# A minibinder at the surface of a luciferase domain-containing protein

Target, a luciferase domain-containing protein from Pseudomonadota: MLKISPREGPRPDTTPCAPHTQISQNPDATSYSAFKDRAFDFPFVTRQPSMISVPGAEALCLEQGRGCGCREAFMIGNEFAHVHPPQDGSLHMMLPEDAVPQIVDLGWAEPHPMAAAGMIPSTAVMVYAPRNNAEIETVLDLLRLSYDFACGKLGRVDSFVL

Starting minibinder, 80 residues: NFPEPDRFFLKLDDDGNYVIYKLDKDGKYLKVAKFDPEEQTMDVTEPEFGKEVSPSAVEDAISFADLSPQELRDLYKGLY

Structure prediction before any mutation:
Amino acid sequence: MLKISPREGPRPDTTPCAPHTQISQNPDATSYSAFKDRAFDFPFVTRQPSMISVPGAEALCLEQGRGCGCREAFMIGNEFAHVHPPQDGSLHMMLPEDAVPQIVDLGWAEPHPMAAAGMIPSTAVMVYAPRNNAEIETVLDLLRLSYDFACGKLGRVDSFVL
Amino acid sequence: NFPEPDRFFLKLDDDGNYVIYKLDKDGKYLKVAKFDPEEQTMDVTEPEFGKEVSPSAVEDAISFADLSPQELRDLYKGLY
């Protein structure tokens, strides 16, 4: 079980199709920049233009040979997450299937519209753009979960010392 | 990393859109989406999506498994 608080306020408006974009509650420039300053700080992650998202989206790509071998953890190739351009500010990321319902129910995310059709994995979600420092910390925690999923490091979120 | 590409098919319609079909686990062909290559949009919301079609509707369709990695990327470009 993840230990995160519910997102405050109503769900943002998003498009019901692809391109899947957040169209309300978008972050100001300060929050967007503050998030992006930290969003790519993971071992063996390359920051690069997204291979599959809109222009201006920046991807988190895991270095070859570091991945779990699980195709549900990646969008395409080694890309497991990306940050949309500043007008949007949301992310798409791959999250463990067992975690998705809770994260959605707490108001942080929604499934990608094409996942219901089976055209992309059910692990693919939009995470809403963080609007302030507290939300930045939560979205970074979700991004860390995505990173751990991609790396095969999940350990069942069991933090016990052996 | 497209899930189960052997289960998805596309076919060009008379309006220049690609209709996307899925072979579900029960062996039924479903119409599931429509891709507009000019606008680069994928619509999954129309009422007929999710409804069964005759197997003949997909006879001349192109399997997603036969698309090159670049062709598949071009189909999904900007959709995430």
């Amino acid at each position: 079980m993840l230990k995160i608080s519910p997102r405050e306020g109503p769900r943002p408006d998003t498009t019901p199709c692809a391109p899947h974009t957040q169209i309300s509650q978008n972050p100001d420039a300060t929050s967007y920049s503050a998030f992006k300053d930290r969003a790519f700080d993971f071992p063996f992650v390359t920051r690069q233009p997204s291979m599959i998202s809109v222009p201006g989206a920046e991807a988190l790509c895991l270095e070859q040979g570091r991945g779990c071998g699980c195709r549900e953890a990646f969008m395409i190739g080694n890309e497991f997450a990306h940050v949309h351009p500043p007008q949007d500010g949301s992310l798409h990321m791959m999250l463990p299937e067992d975690a998705v319902p809770q994260i959605v129910d707490l108001g942080w995310a929604e499934p990608h519209p094409m996942a219901a059709a089976g055209m992309i994995p059910s692990t693919a979600v939009m995470v809403y753009a963080p609007r302030n420092n507290a939300e930045i910390e939560t979205v970074l925690d979700l991004l860390r979960l995505s990173y751990d999923f991609a790396c095969g490091k999940l350990g069942r979120v069991d933090s016990f010392v052996l | 990393n497209f899930p189960e590409p052997d289960r998805f098919f596309l076919k060009l319609d008379d309006d220049g859109n690609y209709v996307i079909y899925k072979l579900d686990k029960d062996g039924k062909y479903l119409k599931v989406a429509k891709f507009d290559p000019e606008e680069q949009t994928m619509d999954v919301t129309e009422p007929e999506f999710g409804k069964e079609v005759s197997p003949s509707a997909v006879e001349d369709a192109i399997s997603f498994a036969d698309l090159s990695p670049q062709e598949l990327r071009d189909l999904y470009k900007g959709l995430y």

The site is built largely from target loops. Target M119 lies among binder P3, F8, I20, M42, F64 and Y76, with target M114 and I120 extending the nonpolar surface. Binder M42 and G78 form main-chain hydrogen bonds with target A18 and I52, respectively. The binder's terminal Y80 rests among target I52, M75, I120 and several histidines.

All structures and outcomes here are computed predictions, not experimental findings. Each mutant is made from, and compared with, the best design so far, called the reference.

## The N-terminal loop and the fourth strand

The mutant with P3→H and P69→E should bind the target more avidly than the starting reference. In the binder's N-terminal loop, histidine meets target M119, I120 and P121, just as proline does. Position 69, in the binder's helix, has no lasting target contact in either form. Elsewhere, binder D43 reaches target C17, and binder K77 gains a hydrogen bond to the backbone of target M51. Neither swap can be credited alone, and both are carried forward.

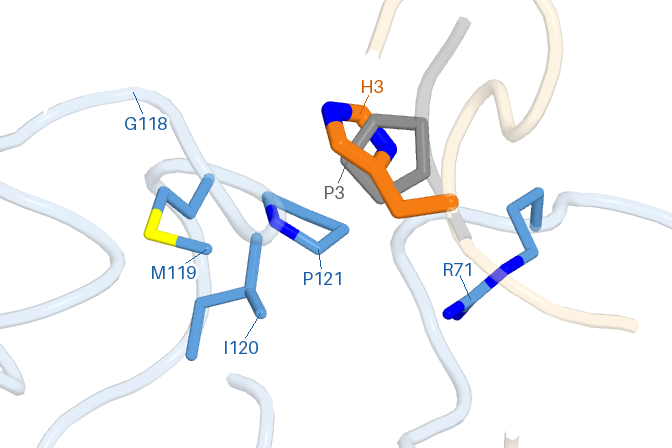
Binder P3→H beside target R71, G118, M119, I120 and P121, with the old side chain gray, the new one orange and target residues blue. The close-ups each come from a single predicted structure, whose polar contacts are dashed; some don't hold up in repeat predictions, and the text doesn't count them.

Versus the reference, the mutant with Q40→M and M42→E is predicted to be a far weaker binder. Both positions lie on the binder's fourth strand, where Q40 skims target A18 and P19, and M42 lies against target M114 and M119. The mutant cannot be placed reliably on the target. A carboxylate would plausibly suit those methionines poorly, but the pair does not separate that cost from the swap at 40.

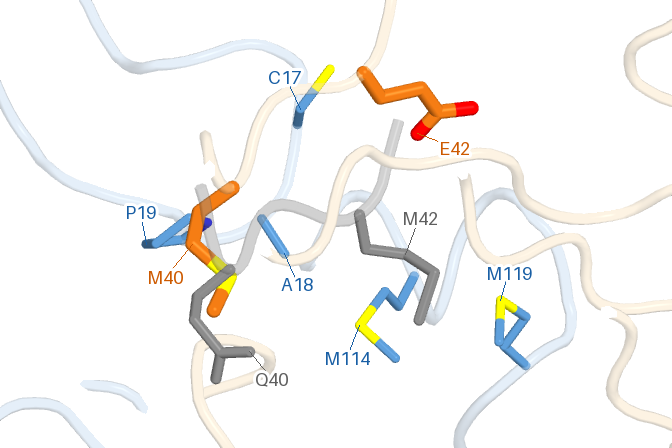
Binder M42→E and Q40→M, laid onto the reference pose, with target C17, A18, P19, M114 and M119.

For V44→I with K77→M, the computed result is a large loss of binding. Binder loop residue 44 keeps target P113 but exchanges A117 for M114. Binder M77 touches target I52 in place of lysine's hydrogen bond to M51. Although binder N1 gains hydrogen bonds, H3 and M42 both lose target M119, suggesting a poorer fit around that side chain.

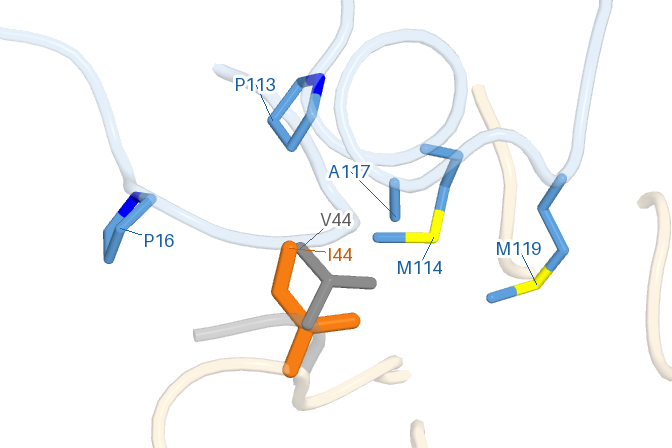
Binder V44→I with target P16, P113, M114, A117 and M119.

## The sheet and the C-terminal tail

I20→L, on the binder's second strand, is predicted to weaken binding greatly. Both isomers contact target M119, so the contacts do not explain the loss. Side-chain shape may matter here even when size and hydrophobicity are preserved.

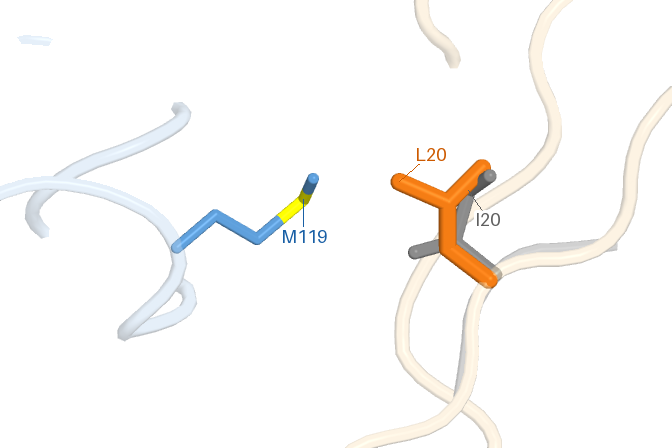
Binder I20→L beside target M119.

For the mutant carrying M42→K and Y80→L, the modelled verdict is a severely impaired binder. In the reference, binder Y80 nestles against target I52, M75, H82 and I120, while its backbone hydrogen-bonds to target H84 and H92. No dependable bound arrangement emerges for the mutant. Charge beside the target's methionines, loss of the aromatic ring, or both could be responsible.

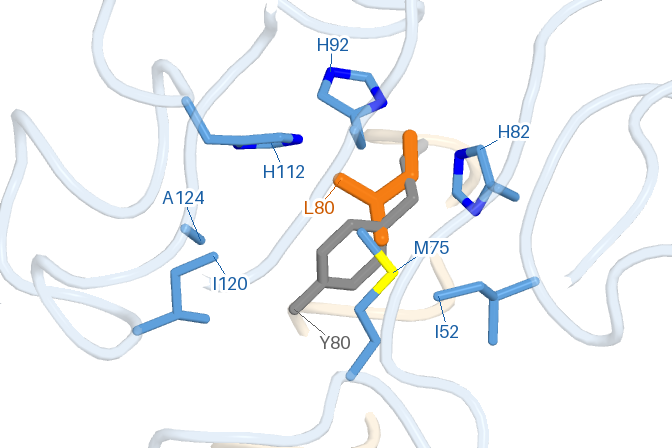
Binder Y80→L among target I52, M75, H82, H92, H112 and I120.

Predicted affinity after M42→Q and K77→M stands far below that of the reference. The mutant's position on the target is again uncertain. Glutamine offers target M114 and M119 a polar amide, while methionine at binder 77 cannot supply lysine's hydrogen bond to target M51. Either swap may contribute.

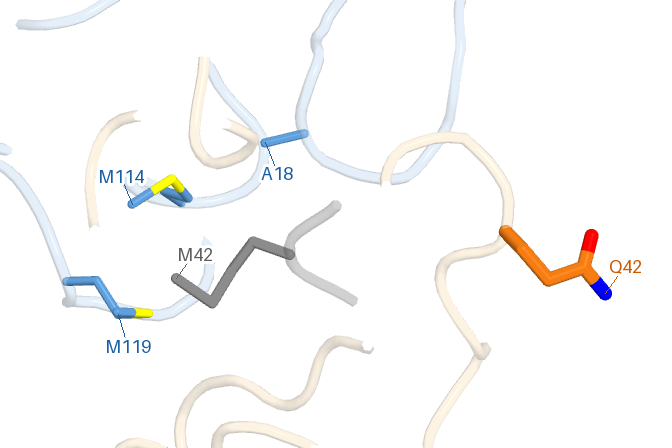
Binder M42→Q, laid onto the reference pose, with target A18, M114 and M119.

The mutant with Q40→L and G78→N is expected to bind less avidly than the reference. Binder L40 has no persistent target partner. Binder N78 meets target P19 and V54, and the main-chain bonding to target I52 passes from position 78 to binder L79 and Y80. The tail appears to slip in register, while binder H3 loses target M119, I120 and P121.

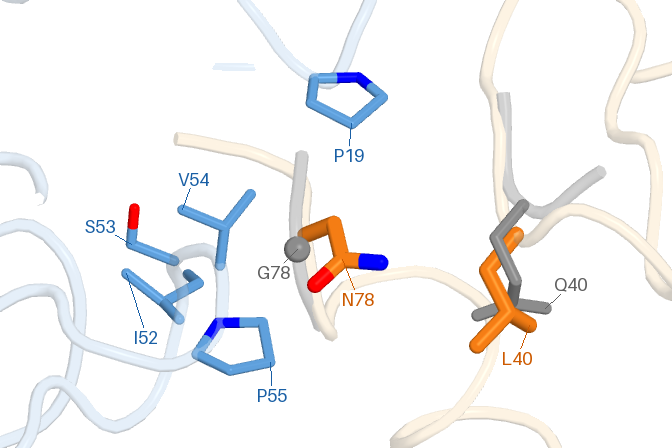
Binder G78→N and Q40→L with target P19, I52, S53, V54 and P55.

Versus the reference, the mutant with N1→H and K77→A is predicted to be about an equally good binder. The hydrogen bonds from binder N1 to target R71 and from binder K77 to target M51 give way to glancing contacts with target R71 and I52. Binder F8, F64 and Y76 gain interactions at target G118 and M119, perhaps in compensation. The lysine's bond seems dispensable, but the reference stays unchanged.

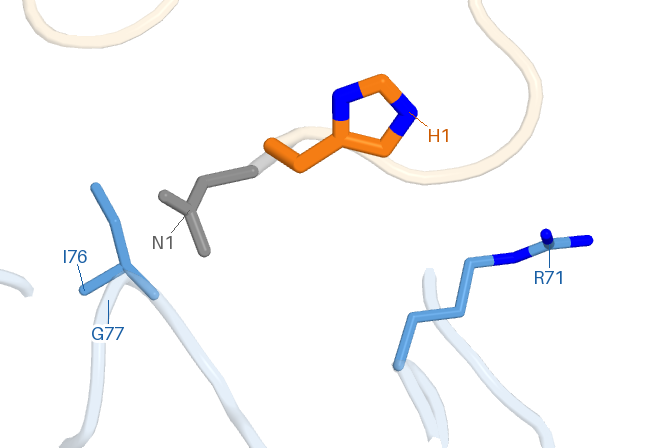
Binder N1→H near target R71, I76 and G77.

For Q40→I with G78→V, the computed result is a large loss of binding. Binder I40 only brushes target A18 and P19, as glutamine does. Binder V78 touches target A18 and lacks glycine's main-chain bond to I52, while binder H3 and M42 lose target M119. A branched residue may restrict a tail conformation open to glycine, although the swap at 40 could also account for the loss.

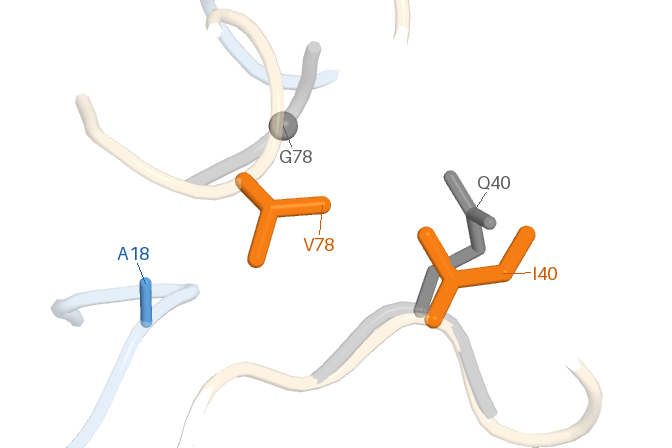
Binder G78→V and Q40→I near target A18, with the old binder laid onto the new pose.

## The rim and the residues around target M119

Q40→M on its own is predicted to weaken binding greatly. Either side chain merely grazes target A18 and P19, and target M119 loses binder H3 while gaining F64. These small shifts do not explain so large an effect. The result does show that the earlier losses involving position 40 cannot simply be assigned to the accompanying swaps.

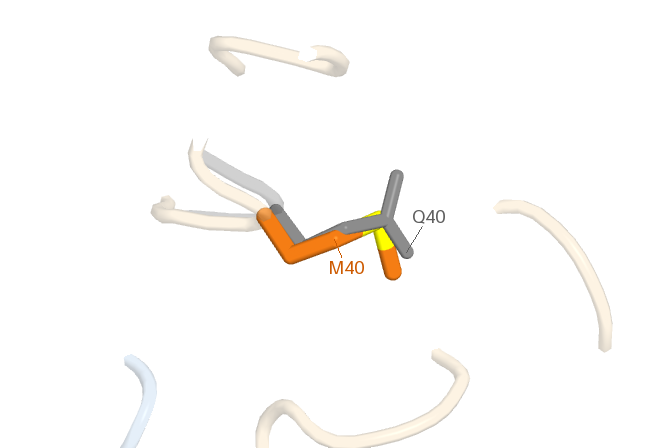
Binder Q40→M, with no target residue close enough to be drawn.

For L10→M, on the binder's first strand, the modelled verdict is an improved binder. Neither residue stays in contact with the target, so the effect is presumably indirect, perhaps through the binder's internal packing. Binder F64 gains target M119 and binder L79 gains target P19, while binder K77 and Y80 give up some interactions. This mutant becomes the reference.

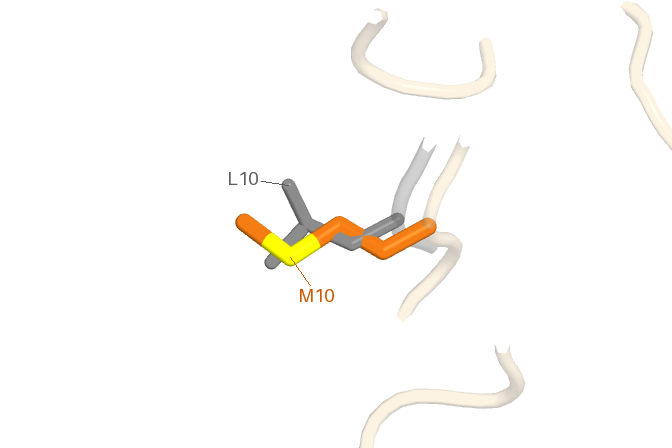
Binder L10→M, with no target residue near enough to appear.

Predicted affinity after F8→L and D36→N stands above that of the reference. On the binder's first strand, L8 keeps phenylalanine's contact with target M119 but releases G118, which binder K22 now meets. Position 36, on the third strand, has no sustained target contact before or after. The smaller leucine may ease the fit, or removing a negative charge may help. Both swaps enter the reference.

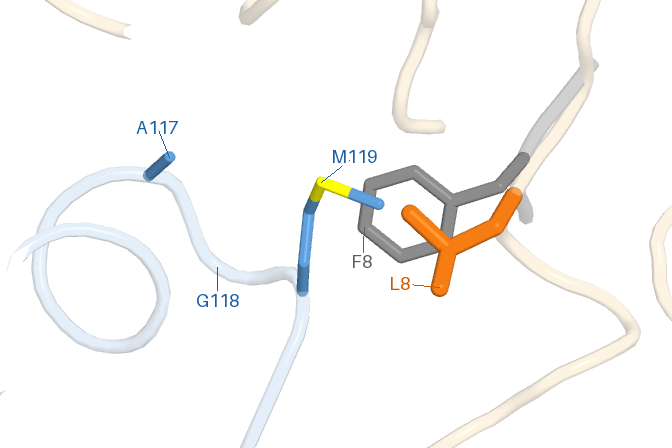
Binder F8→L beside target A117, G118 and M119.

The mutant with F64→Y is expected to bind about as avidly as the reference. With its added hydroxyl, this binder loop residue retains only a faint contact with target M119. Binder K22 gains a hydrogen bond to target G118, while binder Y76 exchanges its hydrogen bond to M119 for packing. Gains and losses appear to balance, and F64 stays.

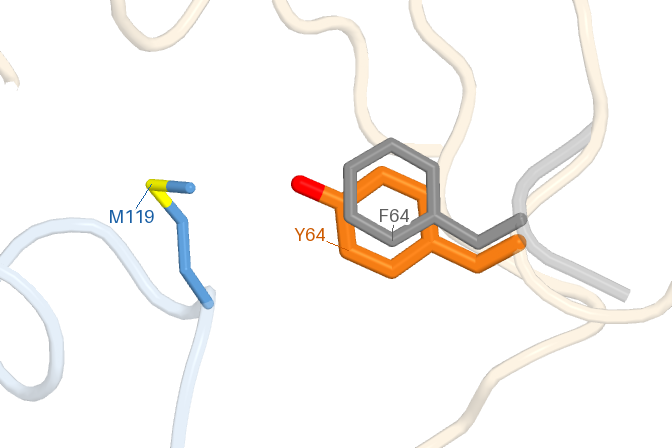
Binder F64→Y beside target M119.

Versus the reference, the H3→P mutant is predicted to be a comparable binder. The restored proline keeps target P121 but lacks histidine's contacts with M119 and I120, while binder E69 and Y76 reach target I76. Histidine is retained, though it offers no clear advantage in this background.

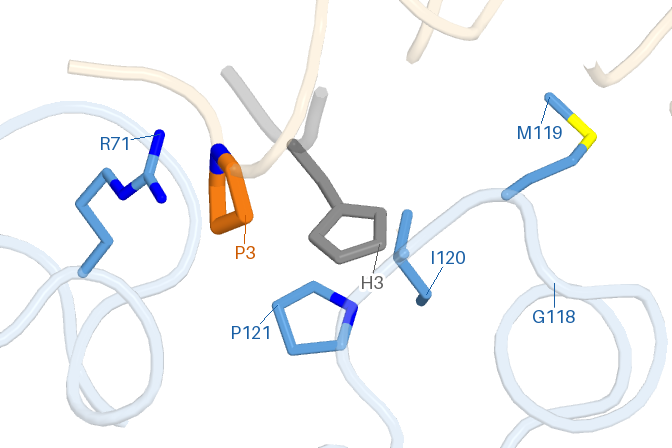
Binder H3→P with target R71, G118, M119, I120 and P121.

## The terminal residue and the strand contacts

For R73→N with Y80→K, the computed result is a large loss of binding. In the binder's helix, the shorter N73 no longer reaches target I76. Binder K80 leaves the tyrosine's site at target I52, M75 and I120 for target P19, S53 and V54. A charged chain probably substitutes poorly for a ring among nonpolar groups, though the lost helix contact may also count.

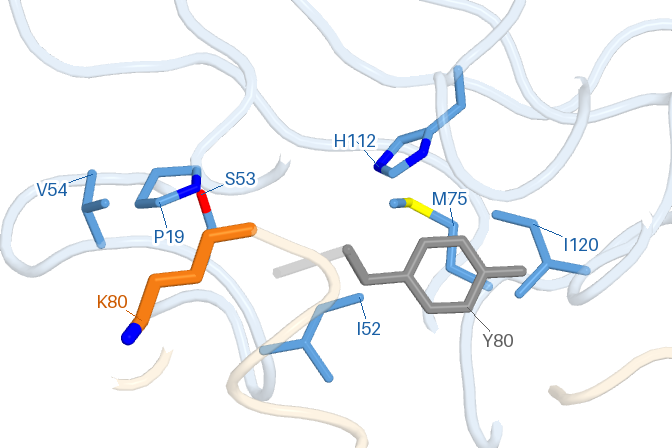
Binder Y80→K with target P19, I52, S53, V54, M75, H112 and I120.

I20→M is predicted to leave binding about as it is. Binder M20 preserves the contact with target M119, and binder H3 gains a hydrogen bond to the backbone of target G118. Flexible methionine may adapt where leucine cannot, although the two are compared with different references. I20 is kept.

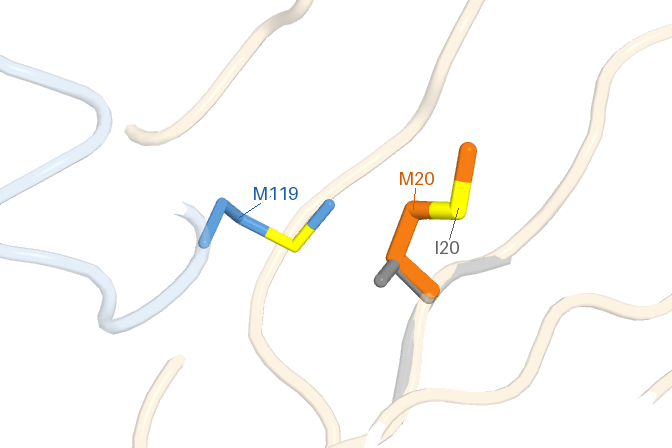
Binder I20→M beside target M119.

For K22→T with Y80→T, the modelled verdict is a severely impaired binder. On the binder's second strand, T22 loses target G118 and scarcely reaches A117. Binder T80 still hydrogen-bonds through its backbone and touches target H112, but no longer covers target I52, M75 and I120. Those bonds may be unable to replace the ring's broad surface, though the swap at 22 clouds that inference.

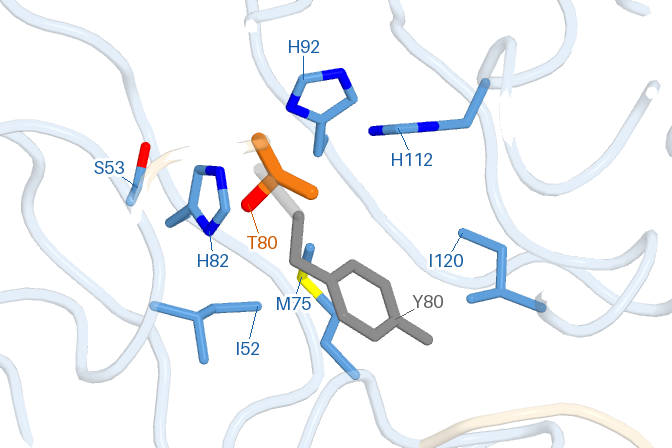
Binder Y80→T among target I52, S53, M75, H82, H92, H112 and I120.

Predicted affinity after M42→W and V44→Q stands far below that of the reference. Binder W42 keeps the main-chain bond to target A18 and the contact with M114, but loses M119. Binder Q44 gains a hydrogen bond to target P113 while leaving C17 and A117. A bulky ring and a longer polar chain may fit this nonpolar surface less closely than the residues they replace.

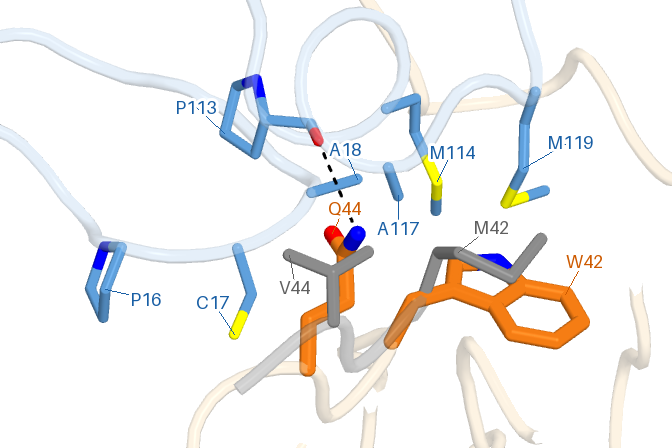
Binder V44→Q and M42→W with target C17, A18, P113, M114, A117 and M119.

## The interface as a whole

The best design carries P3→H, F8→L, L10→M, D36→N and P69→E. Its interface is modelled with confidence, and it is predicted to bind far better than the starting minibinder.

Final sequence: NFHEPDRLFMKLDDDGNYVIYKLDKDGKYLKVAKFNPEEQTMDVTEPEFGKEVSPSAVEDAISFADLSEQELRDLYKGLY

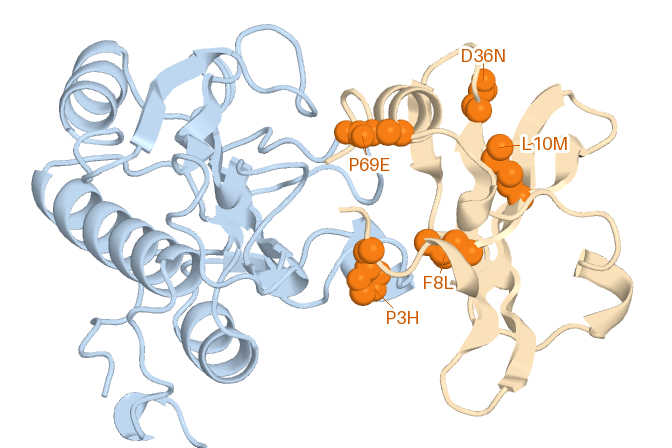
The final complex, with the target pale blue, the binder pale orange and side chains that differ from the start as orange spheres.

The predictions favor a close, mostly nonpolar collar around target M119: leucine at binder position 8, isoleucine or methionine at 20, methionine at 42, and phenylalanine or tyrosine at 64. Position 3 accepts histidine or proline. Binder V44 covers target P113 and A117, and main-chain bonds from binder M42 and G78 hold target A18 and I52. An aromatic Y80 spans target I52, M75 and I120. The preferences at binder 8, 42, 44, 78 and 80 rest on paired swaps and remain tentative.

Single swaps support methionine at binder 10 and glutamine at 40, despite little direct contact, and argue against leucine at 20 and methionine at 40. With less certainty, the predictions also disfavor charged, polar or bulky replacements at 42, larger residues at 44, a side chain at 78, and removal of the ring at 80.